The target is DNA polymerase III subunit beta from an unclassified Bacteroidota; the sequence shown may be one domain of it.

Target sequence: MREDLDDIVECLRGHEHVEAAWLFGSLAQGRERPGSDLDVAVLGERPLSATDKKQLIERLARVSGRPVDLIDLQATRGPIVGRVLQDGTLLFCDDTVLYAELIKRWWFDQADWLPYRRRILKDRRERWMRS

Starting binder, a nanobody (VHH): QVQLVESGGGSVQAGGSLRLSCAASGRTIGNYTMAWFRQAPGKERENVAVIFQGDVMTYYAESVKGRFTISRDNAKNTVYLQMNSLKPEDTAVYYCAAANRFPLYPDDEEEYDYWGQGTQVTVSS

This is the structural model for those sequences.
């Protein structure tokens, strides 16, 4: 399977609407089983059409010999974005501006909670240090 | 395992410049988020600058913005901190650090897995 990474990258990079891609899930972590899915995330300027997504899934399944789970990060929010960015393996990035925008969007989605949490933890530590 | 070694520290007068280097060995650093932290006497260690995986972005502490520049040379497996317009308050031990995972809190030292031993920078008035 690892030797197939070059073929997977060529498949994804050959698509004109894909500017960056990640491997995630068990393959990215080296925990794959013979039946494990190929978990791939992609990013482009616009969401993939349903046709593009289907064609990519079919090509990736042929190249890898695995069931494919394809995530379009332009069209996706929530915890999966963090799992891809933090725990995934970047396969390639041909547009750093799009990549940076995705990261900033992800940080912004966390920020409603993060400043409040940091303030609470700081206040607890200062109280503890005074006692 | 990644081993990090800082160099380029020293003494300089206010207004001067220094360039710090962080040479990495064990693994190539291009896929790591790399950062510089510093610790002045009697203070907690603080983030100075970050260069994210794939050189997608950089981040700077407000106190050094416009004066310091972080960069990476993948061919030399080295991260640099160019420090210009140095002030006495920049006096500190400077540390290089690397993170395995893309940081959620890039200014938090707990996000970083590998650390150098530090290099002293002293800025006299």
């Amino acid at each position: 399977m690892r030797e197939d990474l070059d073929d997977i990258v060529e498949c994804l990079r050959g698509h004109e609407h894909v500017e960056a891609a990640w491997l995630f899930g068990s393959l990215a972590q080296g925990r794959e089983r013979p039946g494990s899915d190929l978990d791939v995330a992609v990013l482009g300027e616009r969401p993939l059409s349903a046709t593009d997504k289907k064609q990519l899934i079919e090509r990736l399944a042929r190249v890898s010999g695995r069931p494919v789970d394809l995530i379009d990060l332009q069209a996706t929010r929530g915890p999966i974005v963090g799992r891809v960015l933090q725990d995934g393996t970047l396969l390639f990035c041909d547009d750093t501006v799009l990549y940076a925008e995705l990261i900033k969007r992800w940080w912004f989605d966390q920020a409603d909670w993060l400043p409040y949490r940091r303030r609470i933890l700081k206040d607890r530590r200062e109280r503890w240090m005074r006692s | 395992q990644v081993q990090l070694v800082e160099s380029g520290g020293g003494s300089v007068q206010a207004g001067g410049s220094l360039r710090l280097s962080c040479a990495a060995s064990g693994r190539t650093i291009g896929n790591y988020t790399m950062a510089w932290f510093r610790q002045a006497p009697g203070k907690e260690r603080e983030n100075v600058a970050v260069i994210f995986q794939g050189d997608v972005m950089t981040y700077y502490a407000e106190s050094v913005k416009g004066r310091f520049t972080i960069s990476r040379d993948n061919a030399k497996n080295t991260v640099y901190l160019q420090m210009n317009s140095l002030k006495p308050e920049d006096t500190a031990v400077y540390y290089c650090a690397a993170a395995n995972r893309f940081p959620l809190y890039p200014d938090d030292e707990e996000e970083y897995d590998y650390w150098g031993q530090g290099t002293q920078v002293t800025v006299s008035s």

Every structure, contact and outcome below is computed from modelled interfaces, and none is measured by experiment. Residues are numbered sequentially along each chain, not by an antibody scheme.

## Candidate 1: F to D at position 102

The first candidate carries a single swap in the binder's CDR3 loop, F to D at position 102. In the starting design, the first incumbent, F102 packs against the target's I103, W106 and W107, and its backbone hydrogen-bonds to Q86.

A quick pass on this swap predicts that it hurts binding, and by a large margin. The incumbent stays. The model does not place D102 reliably, so its new contacts are unknown. A likely reason is that a charged carboxylate is a poor substitute for an aromatic ring beside isoleucine and tryptophan.

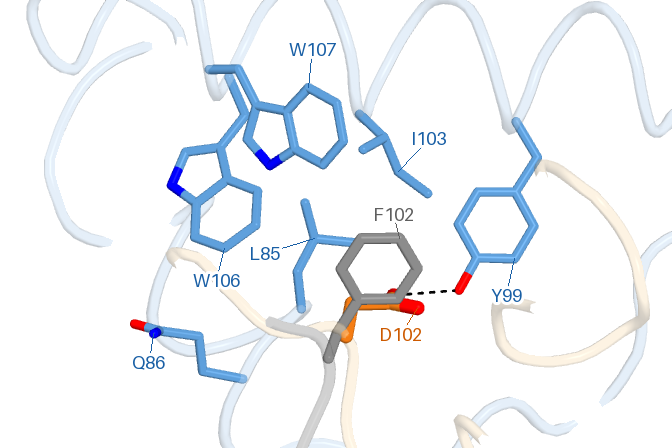
F to D at position 102, with the old side chain in gray, the new one in orange and target residues including Q86, I103, W106 and W107 in blue. Each close-up shows one of several predicted models, with close polar atoms joined by dashes; the text goes by what most predictions agree on, which may be fewer bonds.

## Candidate 2: M to V at position 57, R to Y at position 101, Y to W at position 105

Three swaps come together here. In CDR2, M57 packs on the target's A100, I103, K104 and W107. In CDR3, R101 packs on Q86 and forms a salt bridge with D87, while Y105 packs on L114 and R118 and hydrogen-bonds to R117.

The variant is built from the incumbent and is predicted to be much the weaker binder toward the target. The incumbent stays. None of the three new side chains has a dependable modelled position. Losing the positive charge that faces D87 may contribute, but the swaps were made together and the blame cannot be divided.

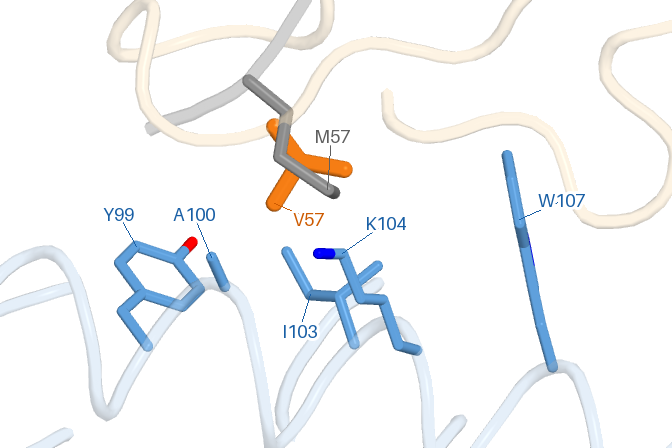
M to V at position 57, shown with target residues Y99, A100, I103, K104 and W107.

## Candidate 3: F to E at position 52

This swap is in CDR2, where F52 packs its aromatic ring on the target's W107.

If the binder is edited this way, it is expected to bind the target far less strongly. The incumbent stays. The contacts of E52 cannot be read with confidence. The likely cause is the exchange of an aromatic side chain for a negatively charged one next to a tryptophan.

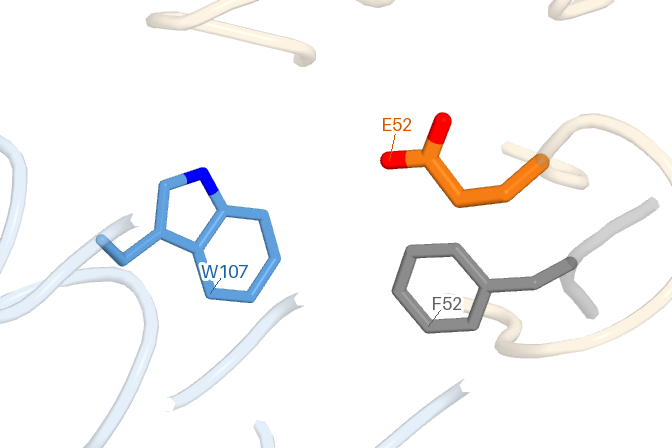
F to E at position 52, shown with the target's W107.

## Candidate 4: V to T at position 56

V56, also in CDR2, packs on the target's T96, Y99, A100 and I103. The swap to threonine keeps the side chain's size nearly constant but replaces a methyl group with a hydroxyl.

With V to T on the binder, predicted binding is sharply down against the incumbent, which stays. The model offers no trustworthy position for T56. Because the two residues are so similar in size, the added polarity is the likelier problem on this mostly nonpolar patch.

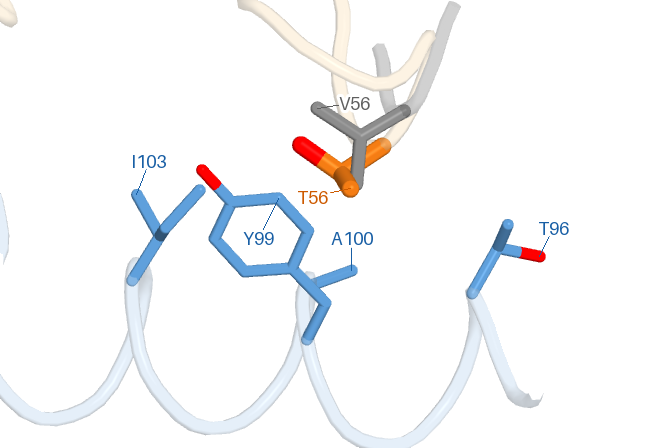
V to T at position 56, shown with target residues T96, Y99, A100 and I103.

## Candidate 5: V to F at position 56, M to W at position 57, Y to L at position 105

This candidate puts larger aromatic residues at two neighboring CDR2 positions and removes one from CDR3. The old residues have the contacts already described: V56 on T96, Y99, A100 and I103; M57 on A100, I103, K104 and W107; Y105 on L114 and R118, with a hydrogen bond to R117.

In comparison to the incumbent, the binder carrying all three swaps shows a large predicted loss of affinity for the target. The incumbent stays. The new side chains are not placed with any certainty. Two bulky rings side by side may be too much for the space, though the loss of tyrosine at 105 could matter as well.

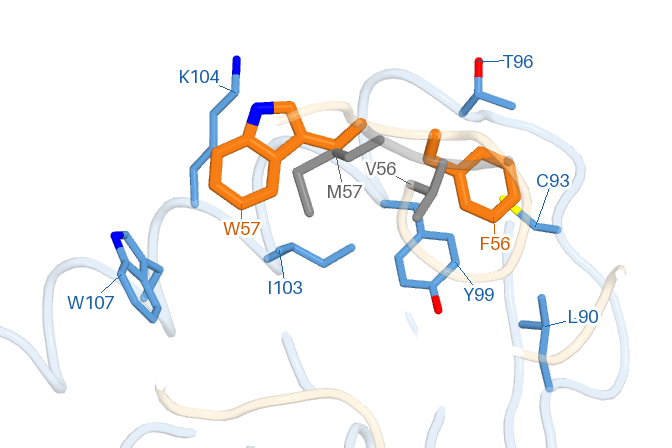
V to F at position 56 and M to W at position 57, shown with target residues including T96, Y99, I103, K104 and W107.

## Candidate 6: F to H at position 102

Position 102 is tried again, this time with a smaller, more polar ring. The incumbent still has F102, packed on I103, W106 and W107 with its backbone bonded to Q86.

A quick pass on F to H suggests that it hurts binding, a plain predicted loss. The incumbent stays. The pose of H102 is too uncertain to interpret. Histidine keeps an aromatic ring, so the ring's polarity is the likelier fault in these nonpolar surroundings.

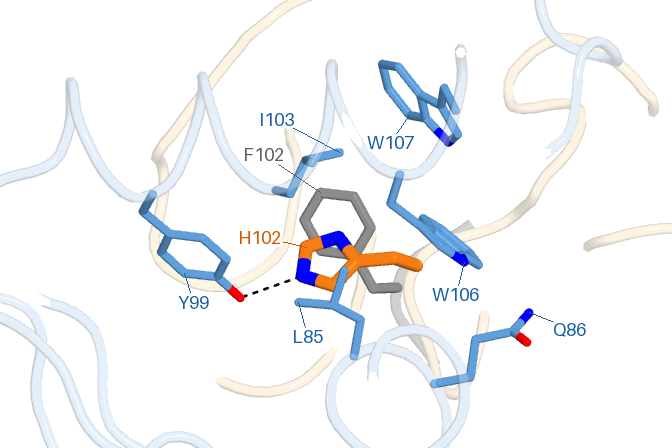
F to H at position 102, shown with target residues including Q86, I103, W106 and W107.

## Candidate 7: F to L at position 102

The same phenylalanine is now replaced by leucine, which is nonpolar but smaller and not aromatic.

Built from the incumbent, this variant is predicted to be the stronger binder toward the target, a plain gain. It becomes the new incumbent, and L102 is carried forward. L102 packs on the target's L85, I103 and W106, and its backbone keeps the hydrogen bond to Q86. Elsewhere, the binder's Q53 gains a hydrogen bond to Y99, while V56 loses I103 and D107 loses a salt bridge with R118. Leucine probably suits the site by staying nonpolar while taking up less room.

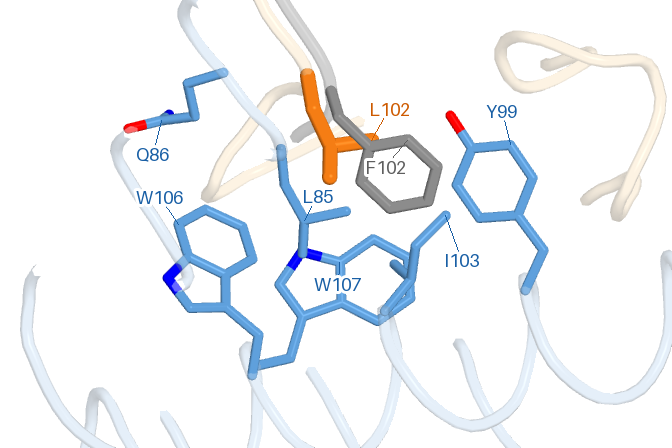
F to L at position 102, shown with target residues including L85, I103, W106 and W107.

## Candidate 8: L to F at position 104

Two positions along CDR3, L104 packs on the target's W106 and Q110. The swap adds an aromatic ring there.

If the binder is edited by L to F, it is predicted to bind the target less strongly, a plain loss. The incumbent stays. F104 touches the same two residues, W106 and Q110, so the contacts do not explain the result.

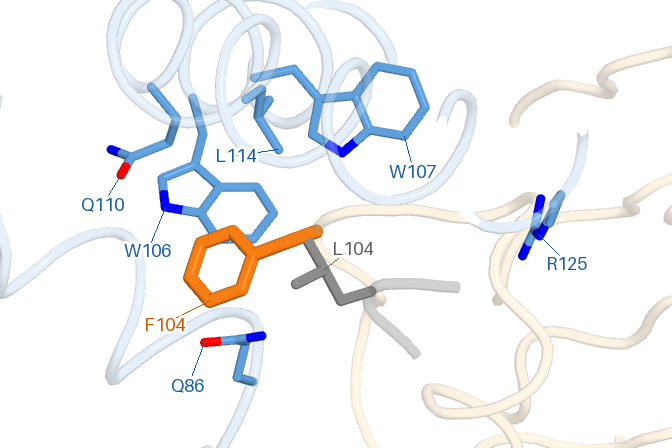
L to F at position 104, shown with target residues including W106, Q110 and L114.

## Candidate 9: V to I at position 56, M to L at position 57, P to F at position 106

Two CDR2 swaps join one in CDR3. In the incumbent, V56 packs on T96 and Y99, M57 on A100, I103 and W107, and P106 on W107 and W128.

With the three swaps on the binder, predicted binding is plainly up against the incumbent. All three are carried forward. The modelled pose shifts. I56 now packs on T96, Y99, A100 and I103; L57 on A100, K104 and W107; and F106 on W107 and W113. L104 also gains packing and a backbone hydrogen bond at W113, and Y105 a hydrogen bond to D112. Added nonpolar surface at 56 and an aromatic ring at 106 may both help, but no candidate separates the three.

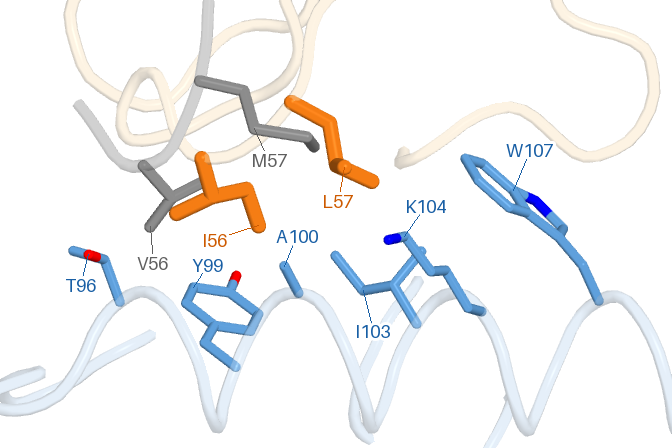
V to I at position 56 and M to L at position 57, shown with target residues T96, Y99, A100, I103, K104 and W107.

## Candidate 10: L to F at position 102

This swap returns phenylalanine to position 102, now alongside the newer residues at 56, 57 and 106. L102 packs on L85, I103 and W106, with its backbone bonded to Q86.

In comparison to the incumbent, the binder carrying L to F shows a plain predicted loss of affinity for the target. The incumbent stays. F102 keeps L85, I103 and the backbone bond but loses W106. The pose shifts, and the neighboring P103 and L104 lose backbone hydrogen bonds to W107 and W113. The larger ring probably crowds this part of the loop.

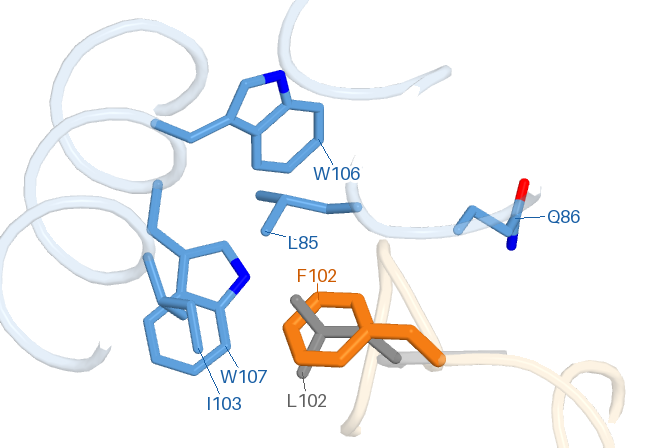
L to F at position 102, shown with target residues L85, Q86, I103, W106 and W107.

## Candidate 11: G to L at position 54

G54 lies in CDR2 and has no steady contact with the target. The swap gives this position a nonpolar side chain.

A quick pass on G to L suggests that it helps binding, a plain predicted gain. The swap is carried forward. L54 packs on the target's L90 and Y99, and Y105 regains L114. In the shifted pose, I56 gives up I103 and L104 gives up its contacts with W113. The new nonpolar contact is the likely source of the gain.

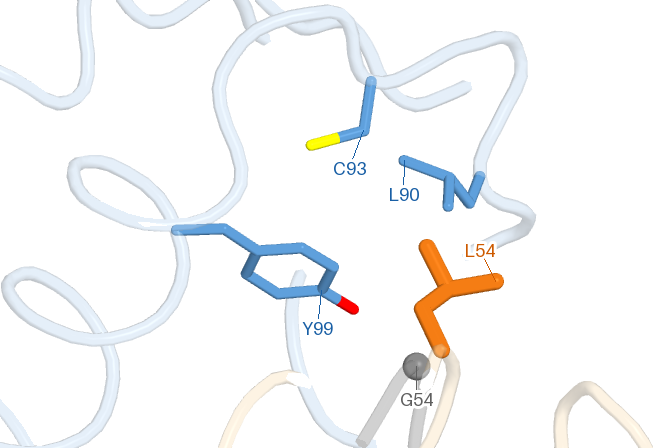
G to L at position 54, shown with target residues L90, C93 and Y99.

## Candidate 12: L to F at position 102

The swap from the tenth candidate is repeated, now with L54 in place. L102 still packs on L85, I103 and W106, and its backbone still bonds to Q86.

Built from the incumbent, the variant is predicted to be much the weaker binder. The incumbent stays. F102 packs on L85, Q86, I103 and W107 and keeps its backbone bond, and I56 and L57 both gain I103. Against that, W106 is lost at 102, P103 loses its backbone bond to W107, and L104 trades Q110 for Q86. Excess size again seems the likeliest reason.

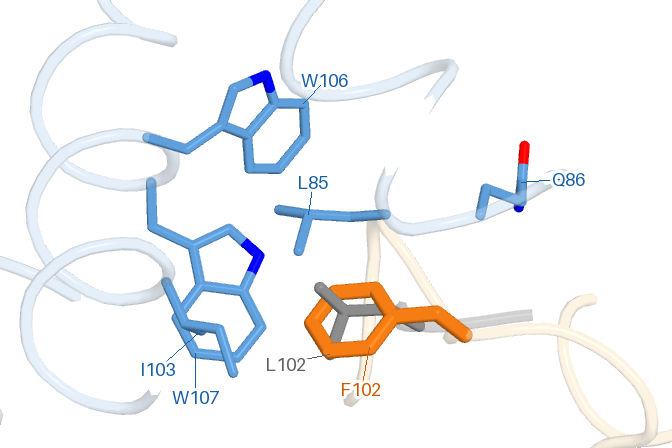
L to F at position 102 with L54 present, shown with target residues L85, Q86, I103, W106 and W107.

## Candidate 13: D to F at position 108

D108 sits late in CDR3 and has no steady target contact. The swap replaces its charge with a large aromatic ring.

If the binder is edited this way, it is expected to bind the target about as strongly as before. The incumbent stays. F108 does pack on the target's R118 and L121, yet these contacts bring no predicted benefit, perhaps because they lie at the margin of the interface.

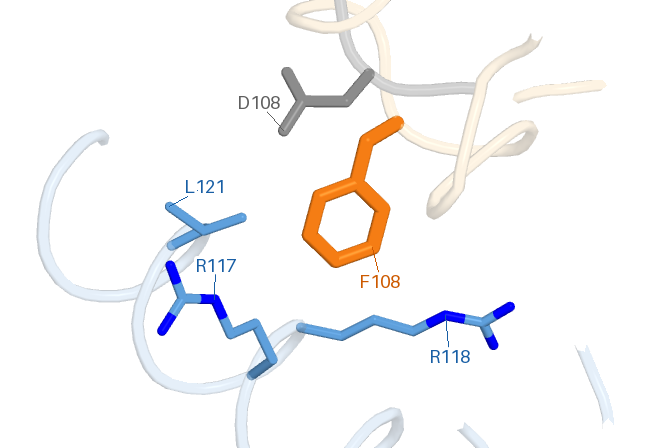
D to F at position 108, shown with target residues R117, R118 and L121.

## Candidate 14: D to E at position 107

D107, the preceding CDR3 residue, has had no steady target contact since its salt bridge with R118 was lost. Glutamate keeps the charge and lengthens the side chain.

With D to E on the binder, predicted binding is flat against the incumbent, which stays. E107 makes no steady contact either, which fits the lack of change.

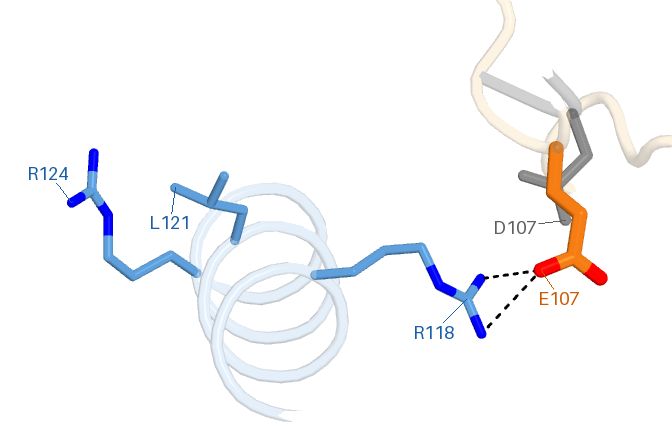
D to E at position 107, shown with target residues R118, L121 and R124.

## Candidate 15: L to P at position 57

In CDR2, L57 packs on the target's A100, K104 and W107. Proline is also nonpolar, but it is compact and restricts the backbone.

In comparison to the incumbent, the binder carrying L to P shows a large predicted loss of affinity for the target. The incumbent stays. P57 holds no steady target contact, and the pose shifts, with Y105 picking up W113. The lost packing is the likely reason.

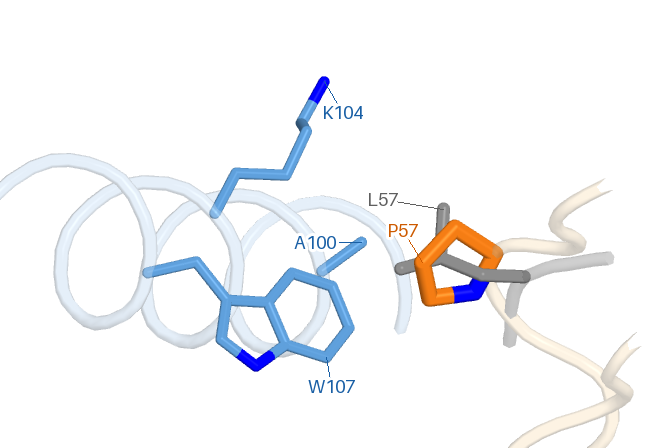
L to P at position 57, shown with target residues A100, K104 and W107.

## Candidate 16: D to G at position 108

Position 108 is revisited, this time with the side chain removed. D108 has no steady target contact in the incumbent.

A quick pass on D to G suggests that it is binding-neutral by prediction. The incumbent stays. G108 touches nothing steadily, and T58 gains a backbone hydrogen bond to W128 without visible benefit.

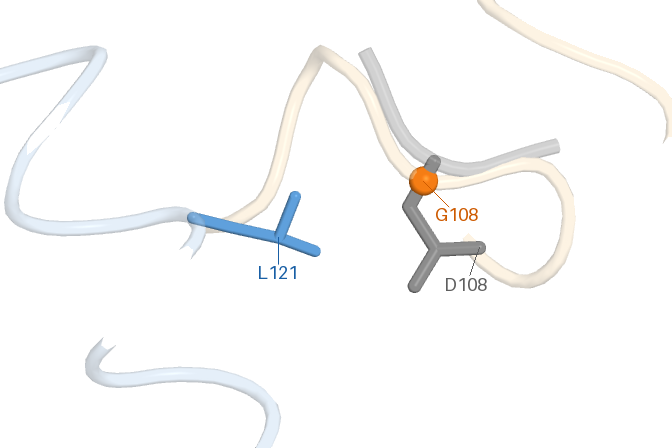
D to G at position 108, shown with the target's L121.

## Final design

The best design is the eleventh candidate, which carries L54, I56, L57, L102 and F106. It is predicted to bind far better than the starting design, and its interface is modelled with moderate confidence.

Final binder sequence: QVQLVESGGGSVQAGGSLRLSCAASGRTIGNYTMAWFRQAPGKERENVAVIFQLDILTYYAESVKGRFTISRDNAKNTVYLQMNSLKPEDTAVYYCAAANRLPLYFDDEEEYDYWGQGTQVTVSS

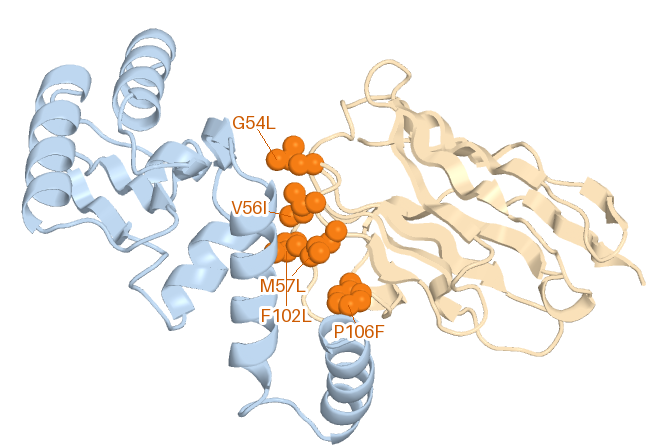
The whole final complex, with the target in pale blue, the binder in pale orange and the side chains that differ from the start as orange spheres.

## What this target wants from a binder

The predictions favor a nonpolar CDR2 surface against the target's Y99, A100 and W107. Position 52 favors an aromatic residue over a negative charge. Position 54 favors leucine over glycine. Position 56 favors an aliphatic residue and disfavors threonine. Position 57 favors leucine over proline. Isoleucine at 56, leucine at 57 and phenylalanine at 106 arrived together, so their separate value is unknown.

In CDR3, position 102 gives the clearest lesson: leucine is favored over phenylalanine in three different backgrounds, and aspartate and histidine also fall short of phenylalanine. The site seems to want a nonpolar side chain of moderate size. Position 104 favors leucine over phenylalanine, for reasons the contacts leave open. R101 and Y105 are best kept, the first for its salt bridge with D87, though both were changed only in company with other swaps.

Positions 107 and 108 tolerate the changes tried. The predictions advise against placing charge or added polarity in the nonpolar patch, and against assuming that a larger ring or an extra contact means tighter binding.